# Side-chain swaps in a minibinder against dihydroneopterin aldolase

The starting design is a 63-residue minibinder that rests two helices on dihydroneopterin aldolase, a folate biosynthesis enzyme, here from Pseudomonadota.

Target sequence: MADLQIIRIEDAKALVRVGVPEPERANPQEVRISVTMALANPPAYPEHDRIGATVDYDRILHFIRDDLGAPAHLIETLADRVAGHCLSLSERARWVEVTVKKPSVLSGDGLVSVSIRRER

Starting design: GFEGLSDKELIDAIQPYLPRALFSSGEEHKDAIRRARAAANFIKDPEHRAQALQNISNIEASQ

Modelled complex:
Amino acid sequence: MADLQIIRIEDAKALVRVGVPEPERANPQEVRISVTMALANPPAYPEHDRIGATVDYDRILHFIRDDLGAPAHLIETLADRVAGHCLSLSERARWVEVTVKKPSVLSGDGLVSVSIRRER
Amino acid sequence: GFEGLSDKELIDAIQPYLPRALFSSGEEHKDAIRRARAAANFIKDPEHRAQALQNISNIEASQ
Repeated sequence: MADLQIIRIEDAKALVRVGVPEPERANPQEVRISVTMALANPPAYPEHDRIGATVDYDRILHFIRDDLGAPAHLIETLADRVAGHCLSLSERARWVEVTVKKPSVLSGDGLVSVSIRRER
Repeated sequence: GFEGLSDKELIDAIQPYLPRALFSSGEEHKDAIRRARAAANFIKDPEHRAQALQNISNIEASQ
């Protein structure tokens, strides 16, 4: 059982054009995106206290906020875009789980969410 | 004015207010919501109008 480092982002806000019905997809809506990323071989951080020794989670937040605007039919598509970006940030990334929460179309009752886990 | 804008132009006019509503608080948030809602009420297609108004309300409720 090897050491893992877990980076977690919870409920990051994004505005996206997503949905199978065209009116839903045409109108930007708020979603919440959570990321859990597992990094292999964490260094001894007291001796490696610098951003280059980890994954800069601000790069993930920037992608979520600014680079998810392309329309999609499925929130699974958004989850996979985020997962692919996270895996690209470091060869140490072993897996990423991304959860996208979307408001229910029934007057905001409840939340529909999907999670996708991608492994290297 | 929003009179004379197409539905696409109205949806585009709403868009800059949505980040302001989502990421600010207080009077900035309230003003952004108000302006977004004003434009959304001019959307002619009922399905697009309903969706735009619902999205604005969801942002307002997330405060």

Binder helix 1 lies across target Lys13, Leu15 and Pro28, while helix 3 follows the target from Glu22 to Glu30. All structures and outcomes here are computed predictions, with no laboratory measurement behind them. Each variant is made from and compared with the working design, the best so far, and its swaps are kept only if it improves on that design.

## The target surface from Arg17 to Gln29

The first variant combines D12N and H48R. Binder Asp12 forms a salt bridge with target Arg17, and binder His48 hydrogen-bonds to target Glu22 while touching Pro23. If tested, the pair should come out far behind the starting design. No reliable placement is predicted, so the new contacts are unknown. Losing the aspartate's charge, the histidine's ring or both could be responsible.

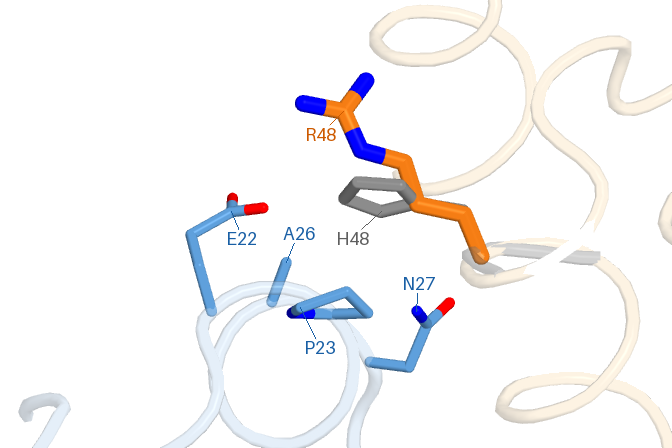
H48R is superimposed on the earlier pose near target Glu22, Pro23, Ala26 and Asn27, with the old side chain gray, the new one orange and target residues blue. These views use one predicted model apiece and draw its polar contacts as dashes; some don't hold up in repeat predictions, and the text doesn't count them.

H48Y and Q51Y replace the same histidine and binder Gln51, which lies against target Pro23, Glu24 and Asn27. Against the target, they make for a better predicted binder, and both are kept. Tyr48 retains the bond to target Glu22, covers Glu22, Pro23 and Ala26, and adds a backbone hydrogen bond with Asn27. Tyr51 extends to target Val105 and Leu106. The larger rings plausibly bury more surface, though neither can be credited separately.

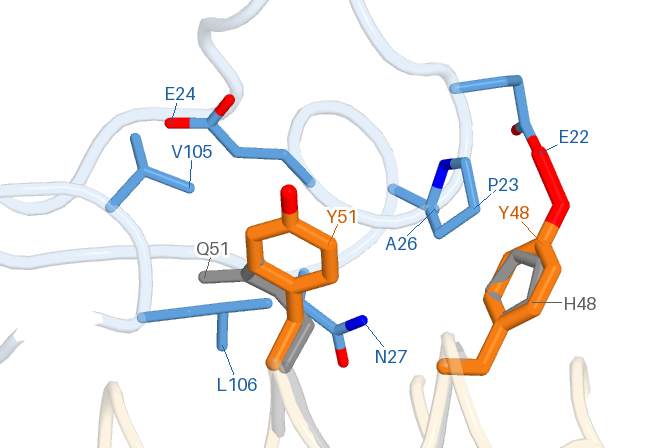
H48Y and Q51Y are shown with target Glu22, Pro23, Glu24, Ala26, Asn27, Val105 and Leu106.

A52S adds a hydroxyl to binder Ala52, which only grazes target Asn27. Taken on its own, the swap appears neutral for predicted binding and is not kept. Serine is just as marginal a contact, which may explain the tie. Elsewhere, binder Leu22 loses its backbone hydrogen bond to target Lys13 at no evident cost.

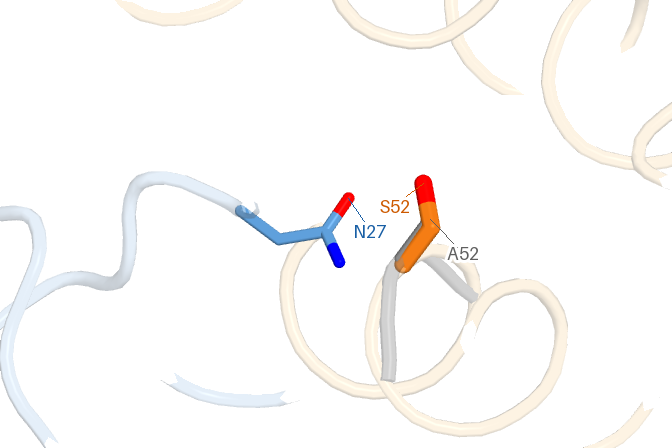
A52S is shown beside target Asn27.

A52H revisits that alanine together with N55Y. Binder Asn55 hydrogen-bonds to the backbone of target Asn27 and Pro28 and touches Gln29. In a test, this variant would be expected to fall far behind the working design. The complex cannot be modelled with confidence. Two bulky rings may crowd the target loop, and tyrosine is unlikely to reproduce the short amide's bonds.

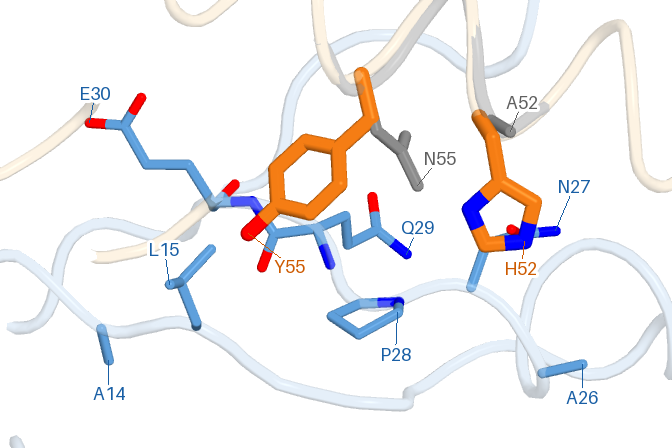
A52H and N55Y are overlaid on the earlier pose, with target Ala14, Leu15 and Ala26 through Glu30.

I11M changes binder Ile11, which sits against target Ala26 and Asn27. The swap makes for a better binder in the prediction and joins the working design. Methionine touches the same two residues, and binder Asn55 loses its bond to the target Asn27 backbone, so the contacts do not explain the gain. A flexible, unbranched chain may simply fit the loop more easily.

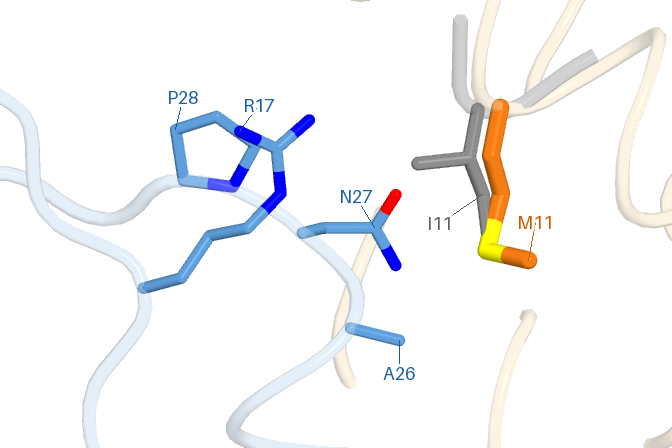
I11M is shown with target Arg17, Ala26, Asn27 and Pro28.

## The target strands at Leu15 and Glu30

M11S shortens that methionine, while I59H replaces binder Ile59, which lightly brushes target Leu15 and Glu30. Taken together, the swaps appear to disfavor predicted binding strongly. No dependable pose emerges. Both exchange a hydrophobic side chain for a more polar one, so lost nonpolar packing is a possible cause at either site.

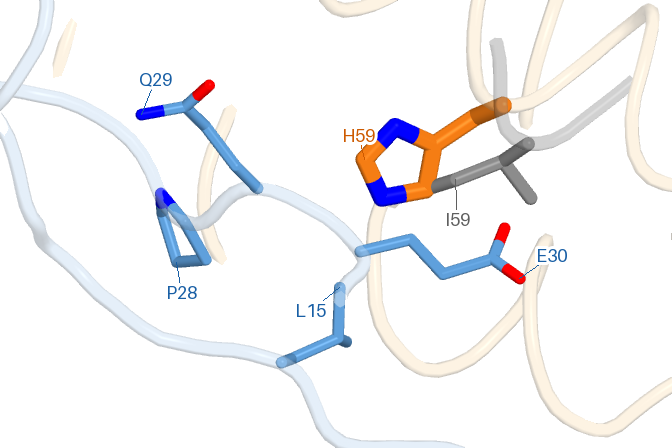
I59H is shown with target Leu15, Pro28, Gln29 and Glu30.

L18Y and F23L alter binder Leu18, which contacts target Leu15 and Pro28, and binder Phe23, which leans on target Lys13 and Arg65. If tested, the variant should trail the working design by a wide margin. Its placement is uncertain. Tyrosine may be too large for the first site, or leucine may cover the long lysine and arginine chains less well than a flat ring.

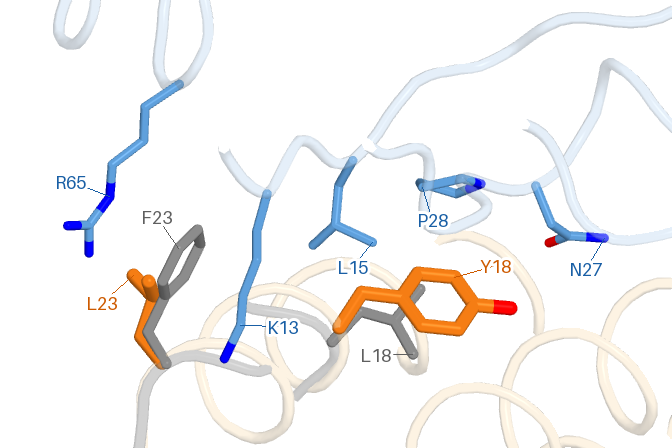
L18Y and F23L are laid onto the earlier pose beside target Lys13, Leu15, Asn27, Pro28 and Arg65.

## The polar patches at target Glu22 and Glu30

Y48R replaces binder Tyr48, which hydrogen-bonds to target Glu22 and lies over Glu22, Pro23 and Ala26. Against the target, this makes for a worse predicted binder. Arginine forms a salt bridge with Glu22 and still touches Pro23, but gives up the packing against Glu22 and Ala26. A ring seems to suit this site better than a flexible charged chain, perhaps because water competes with surface ion pairs.

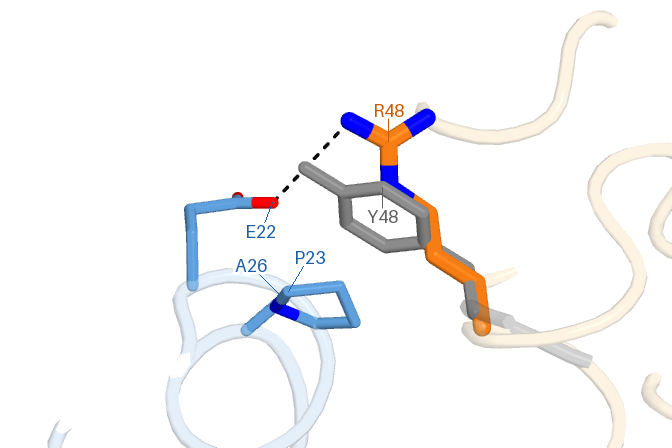
Y48R is shown with target Glu22, Pro23 and Ala26.

N58R and S62Q lie toward the end of helix 3, where binder Asn58 touches target Pro103 and binder Ser62 hydrogen-bonds to target Glu30. As a pair, they appear to disfavor binding in the model. Arg58 adds a bond to the target Ser104 backbone, and Gln62 bonds to target Arg32 while merely touching Glu30. The new bonds may not repay the lost one and the cost of ordering two longer side chains.

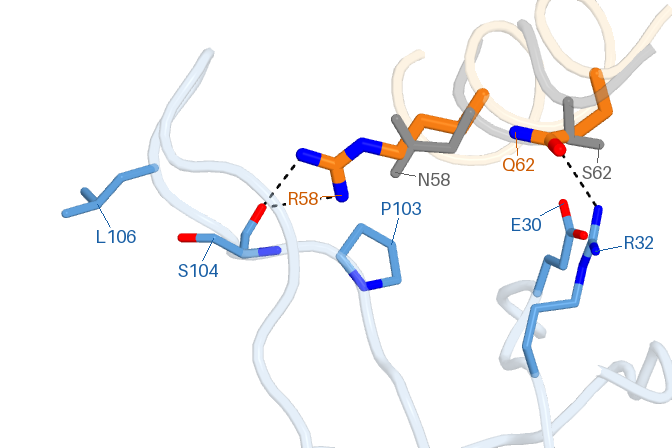
N58R and S62Q are shown with target Glu30, Arg32, Pro103, Ser104 and Leu106.

A52S returns alongside I59V. Binder Ala52 just reaches target Asn27, and binder Ile59 just reaches target Leu15 and Glu30. If tested, the combination should come out behind the working design. Ser52 now hydrogen-bonds to Asn27, binder Ser62 gains a bond to target Arg32, and Val59 remains marginal, so the contacts do not account for the decline. Both new residues favor helices less than those they replace, which could loosen helix 3.

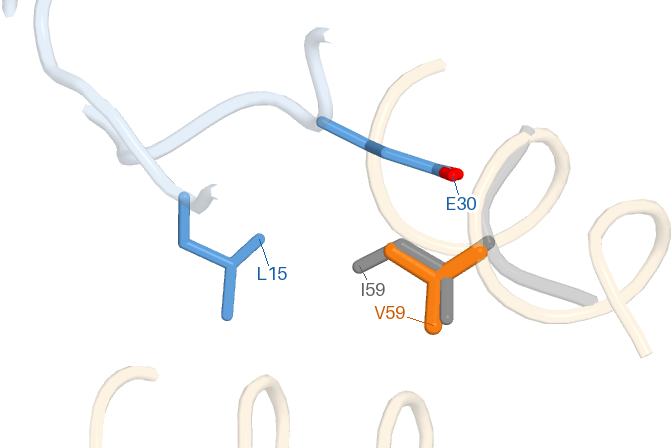
I59V is shown with target Leu15 and Glu30.

## Helix 1 opposite target Leu15 and Arg17

D12E lengthens binder Asp12, which has no persistent target contact in the current working design. The swap makes for an essentially unchanged predicted binder and is not kept. Glutamate finds no steady partner either, so the same charge on a longer chain probably alters little.

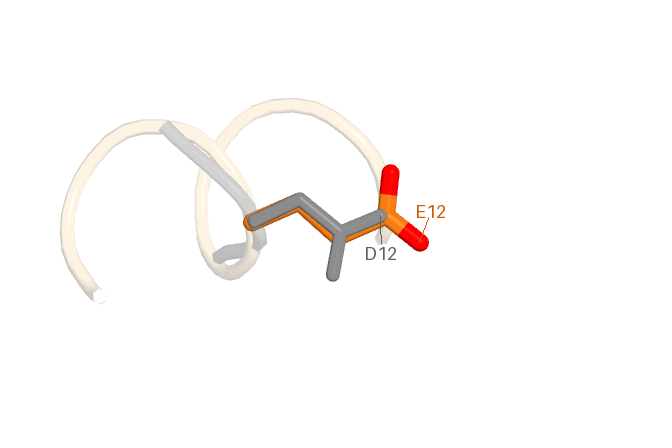
D12E is shown with no target residue near enough to draw.

Q15W and P19K replace binder Gln15, which touches target Pro28, and binder Pro19, which touches target Leu15. Taken together, they appear to favor predicted binding, and both enter the working design. Trp15 spreads over target Leu15, Val16, Arg17 and Pro28. Lys19 keeps the Leu15 contact, hydrogen-bonds to the target Arg65 backbone and forms a salt bridge with target Asp66.

Nearby, binder Asp12 regains its bridge to target Arg17, binder Leu22 reaches target Ala14, and binder Ile14 takes over from Leu18 against target Pro28. Broader burial, charge pairing and removal of a proline from the helix could each contribute, but this variant cannot separate them.

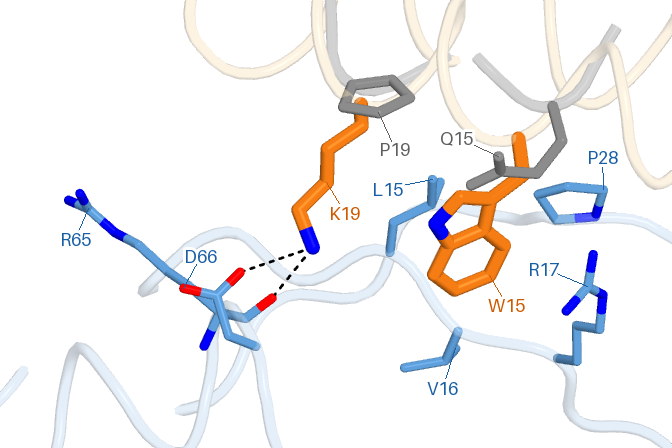
Q15W and P19K are shown with target Leu15, Val16, Arg17, Pro28, Arg65 and Asp66.

## The sites around target Pro23 and Lys13

Y48H restores the original histidine. Binder Tyr48 covers target Glu22, Pro23 and Ala26, with a hydrogen bond to Glu22 and a backbone bond with Asn27. If tested, the reversion should come out level with the working design, so tyrosine stays. Histidine preserves both bonds and the Pro23 contact, suggesting that tyrosine's extra coverage matters little in this background.

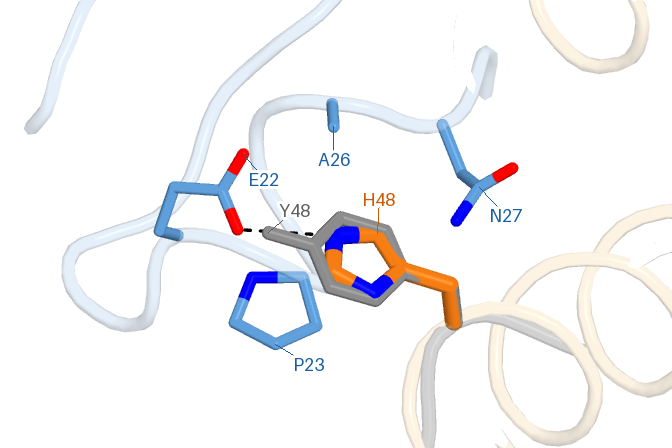
Y48H is shown with target Glu22, Pro23, Ala26 and Asn27.

L22F enlarges binder Leu22, which nestles among target Lys13, Ala14, Leu15 and Glu30 and makes a backbone hydrogen bond to Lys13. Against the target, this makes for a far worse predicted binder. Phenylalanine touches the same four residues but loses the bond. Along the helix, binder Asp12, Ile14 and Trp15 lose target Arg17, Pro28 and Val16, respectively, although binder Leu18 regains Pro28. The ring probably pushes helix 1 out of position.

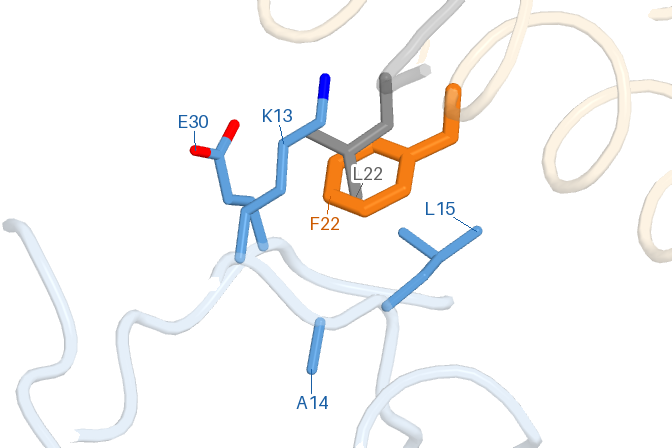
L22F is shown with target Lys13, Ala14, Leu15 and Glu30.

Y51N and S62D change binder Tyr51, now resting on target Pro23, Glu24 and Asn27, and binder Ser62, which bonds to target Glu30. Together they appear neutral for modelled binding and are not kept. Asn51 retains Pro23 and Glu24, while Asp62 forms a salt bridge with target Arg32 but sits near the like-charged Glu30. Attraction and repulsion may cancel, and the two swaps could also offset each other.

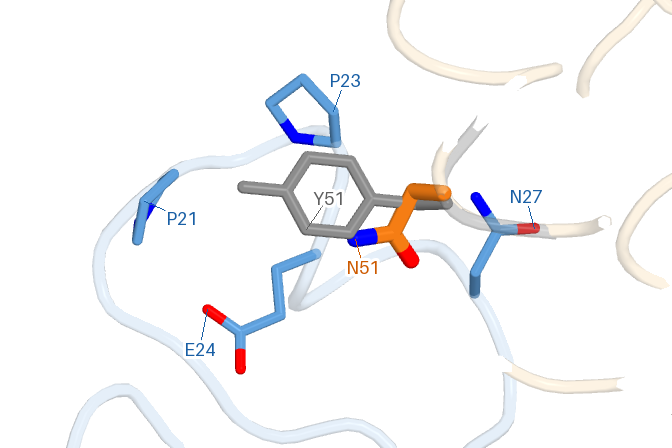
Y51N is shown with target Pro21, Pro23, Glu24 and Asn27.

L22T and N58S shrink binder Leu22, in its site between target Lys13, Ala14, Leu15 and Glu30, and binder Asn58, which now only skims target Glu30 and Pro103. In a test, the pair should finish behind the working design. Thr22 keeps the backbone bond but loses Ala14 and Leu15, and binder Ile14 leaves target Pro28. Ser58 stays peripheral, so reduced packing at position 22 is the likelier cause, though it is not isolated.

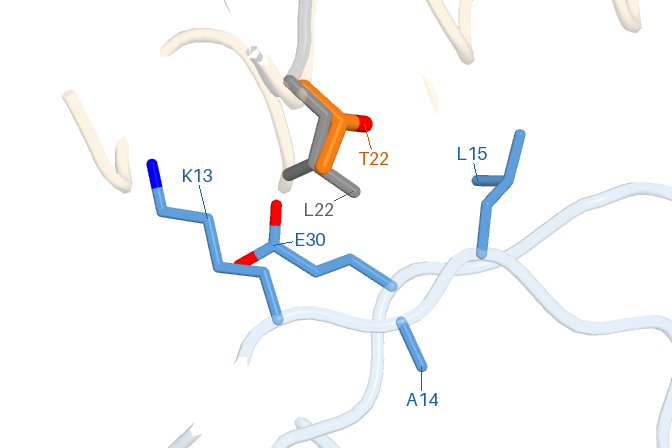
L22T is shown with target Lys13, Ala14, Leu15 and Glu30.

E47L removes the charge of binder Glu47, which touches target Pro23. The result is expected to be an about equally good binder, and glutamate stays. Leucine makes the same contact, and binder Gln54 picks up target Leu106. This site seems indifferent to which of the two side chains meets the proline.

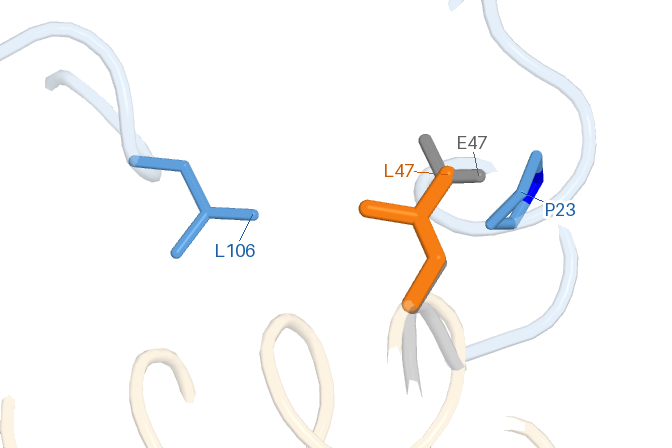
E47L is shown with target Pro23 and Leu106.

L22D puts a carboxylate where binder Leu22 meets target Lys13, Ala14, Leu15 and Glu30. Taken on its own, it appears to disfavor predicted binding severely. Aspartate keeps the backbone bond but packs only against Glu30, whose negative charge it shares. Binder Phe23 loses target Lys13 and binder Tyr51 loses target Asn27, while binder Ala50 gains target Leu106. Charge repulsion probably compounds the loss of hydrophobic contact.

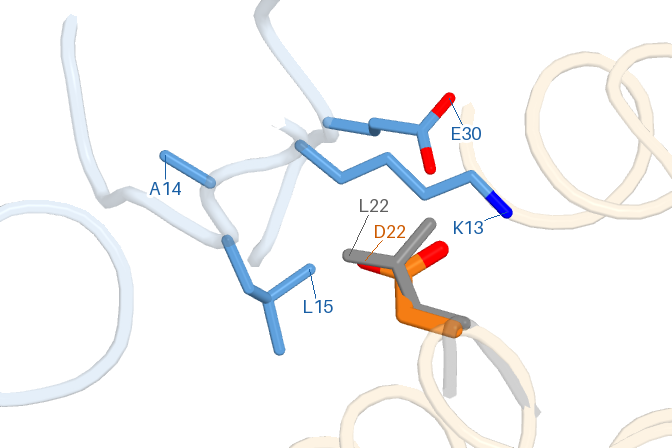
L22D is shown with target Lys13, Ala14, Leu15 and Glu30.

## The whole interface

The best design carries I11M, Q15W, P19K, H48Y and Q51Y. Its interface is modelled with confidence, and it is predicted to be a far better binder than the starting design.

Final design: GFEGLSDKELMDAIWPYLKRALFSSGEEHKDAIRRARAAANFIKDPEYRAYALQNISNIEASQ

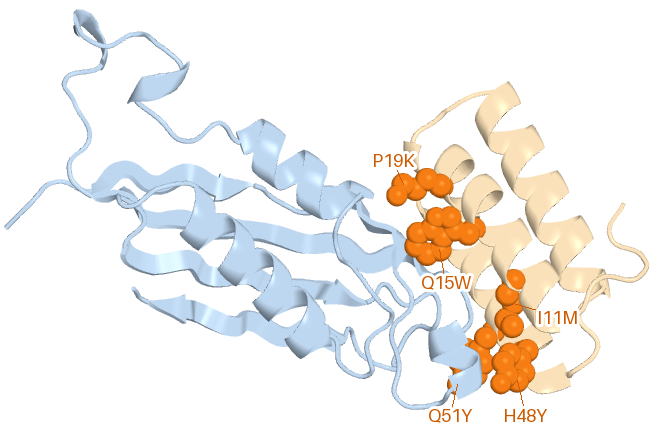
The final complex is shown with the target pale blue, the binder pale orange and side chains that differ from the start as orange spheres.

The predictions favor a hydrophobic face on helix 1, laid over target Lys13 to Arg17 and Pro28. Binder position 22 does best with leucine, a medium-sized nonpolar residue, as variants with an aromatic, small polar or acidic side chain there all fall behind. Binder Trp15 and Lys19 are favored as a pair, supplying broad coverage and a partner for target Asp66. Methionine is preferred to isoleucine at position 11. Binder Leu18 and Phe23 are best retained, although they are only changed together.

On helix 3, the predictions favor a hydrogen-bonding ring at position 48, tyrosine or histidine, over arginine opposite target Glu22 and Pro23. Paired swaps more tentatively support a small residue at 52, asparagine at 55 to bond with the target backbone, and isoleucine at 59. Position 47 appears tolerant, and 51 may be as well. The changes to avoid are extra bulk at closely fitted sites, polar groups in the hydrophobic face, and longer side chains whose only merit is an added hydrogen bond or salt bridge.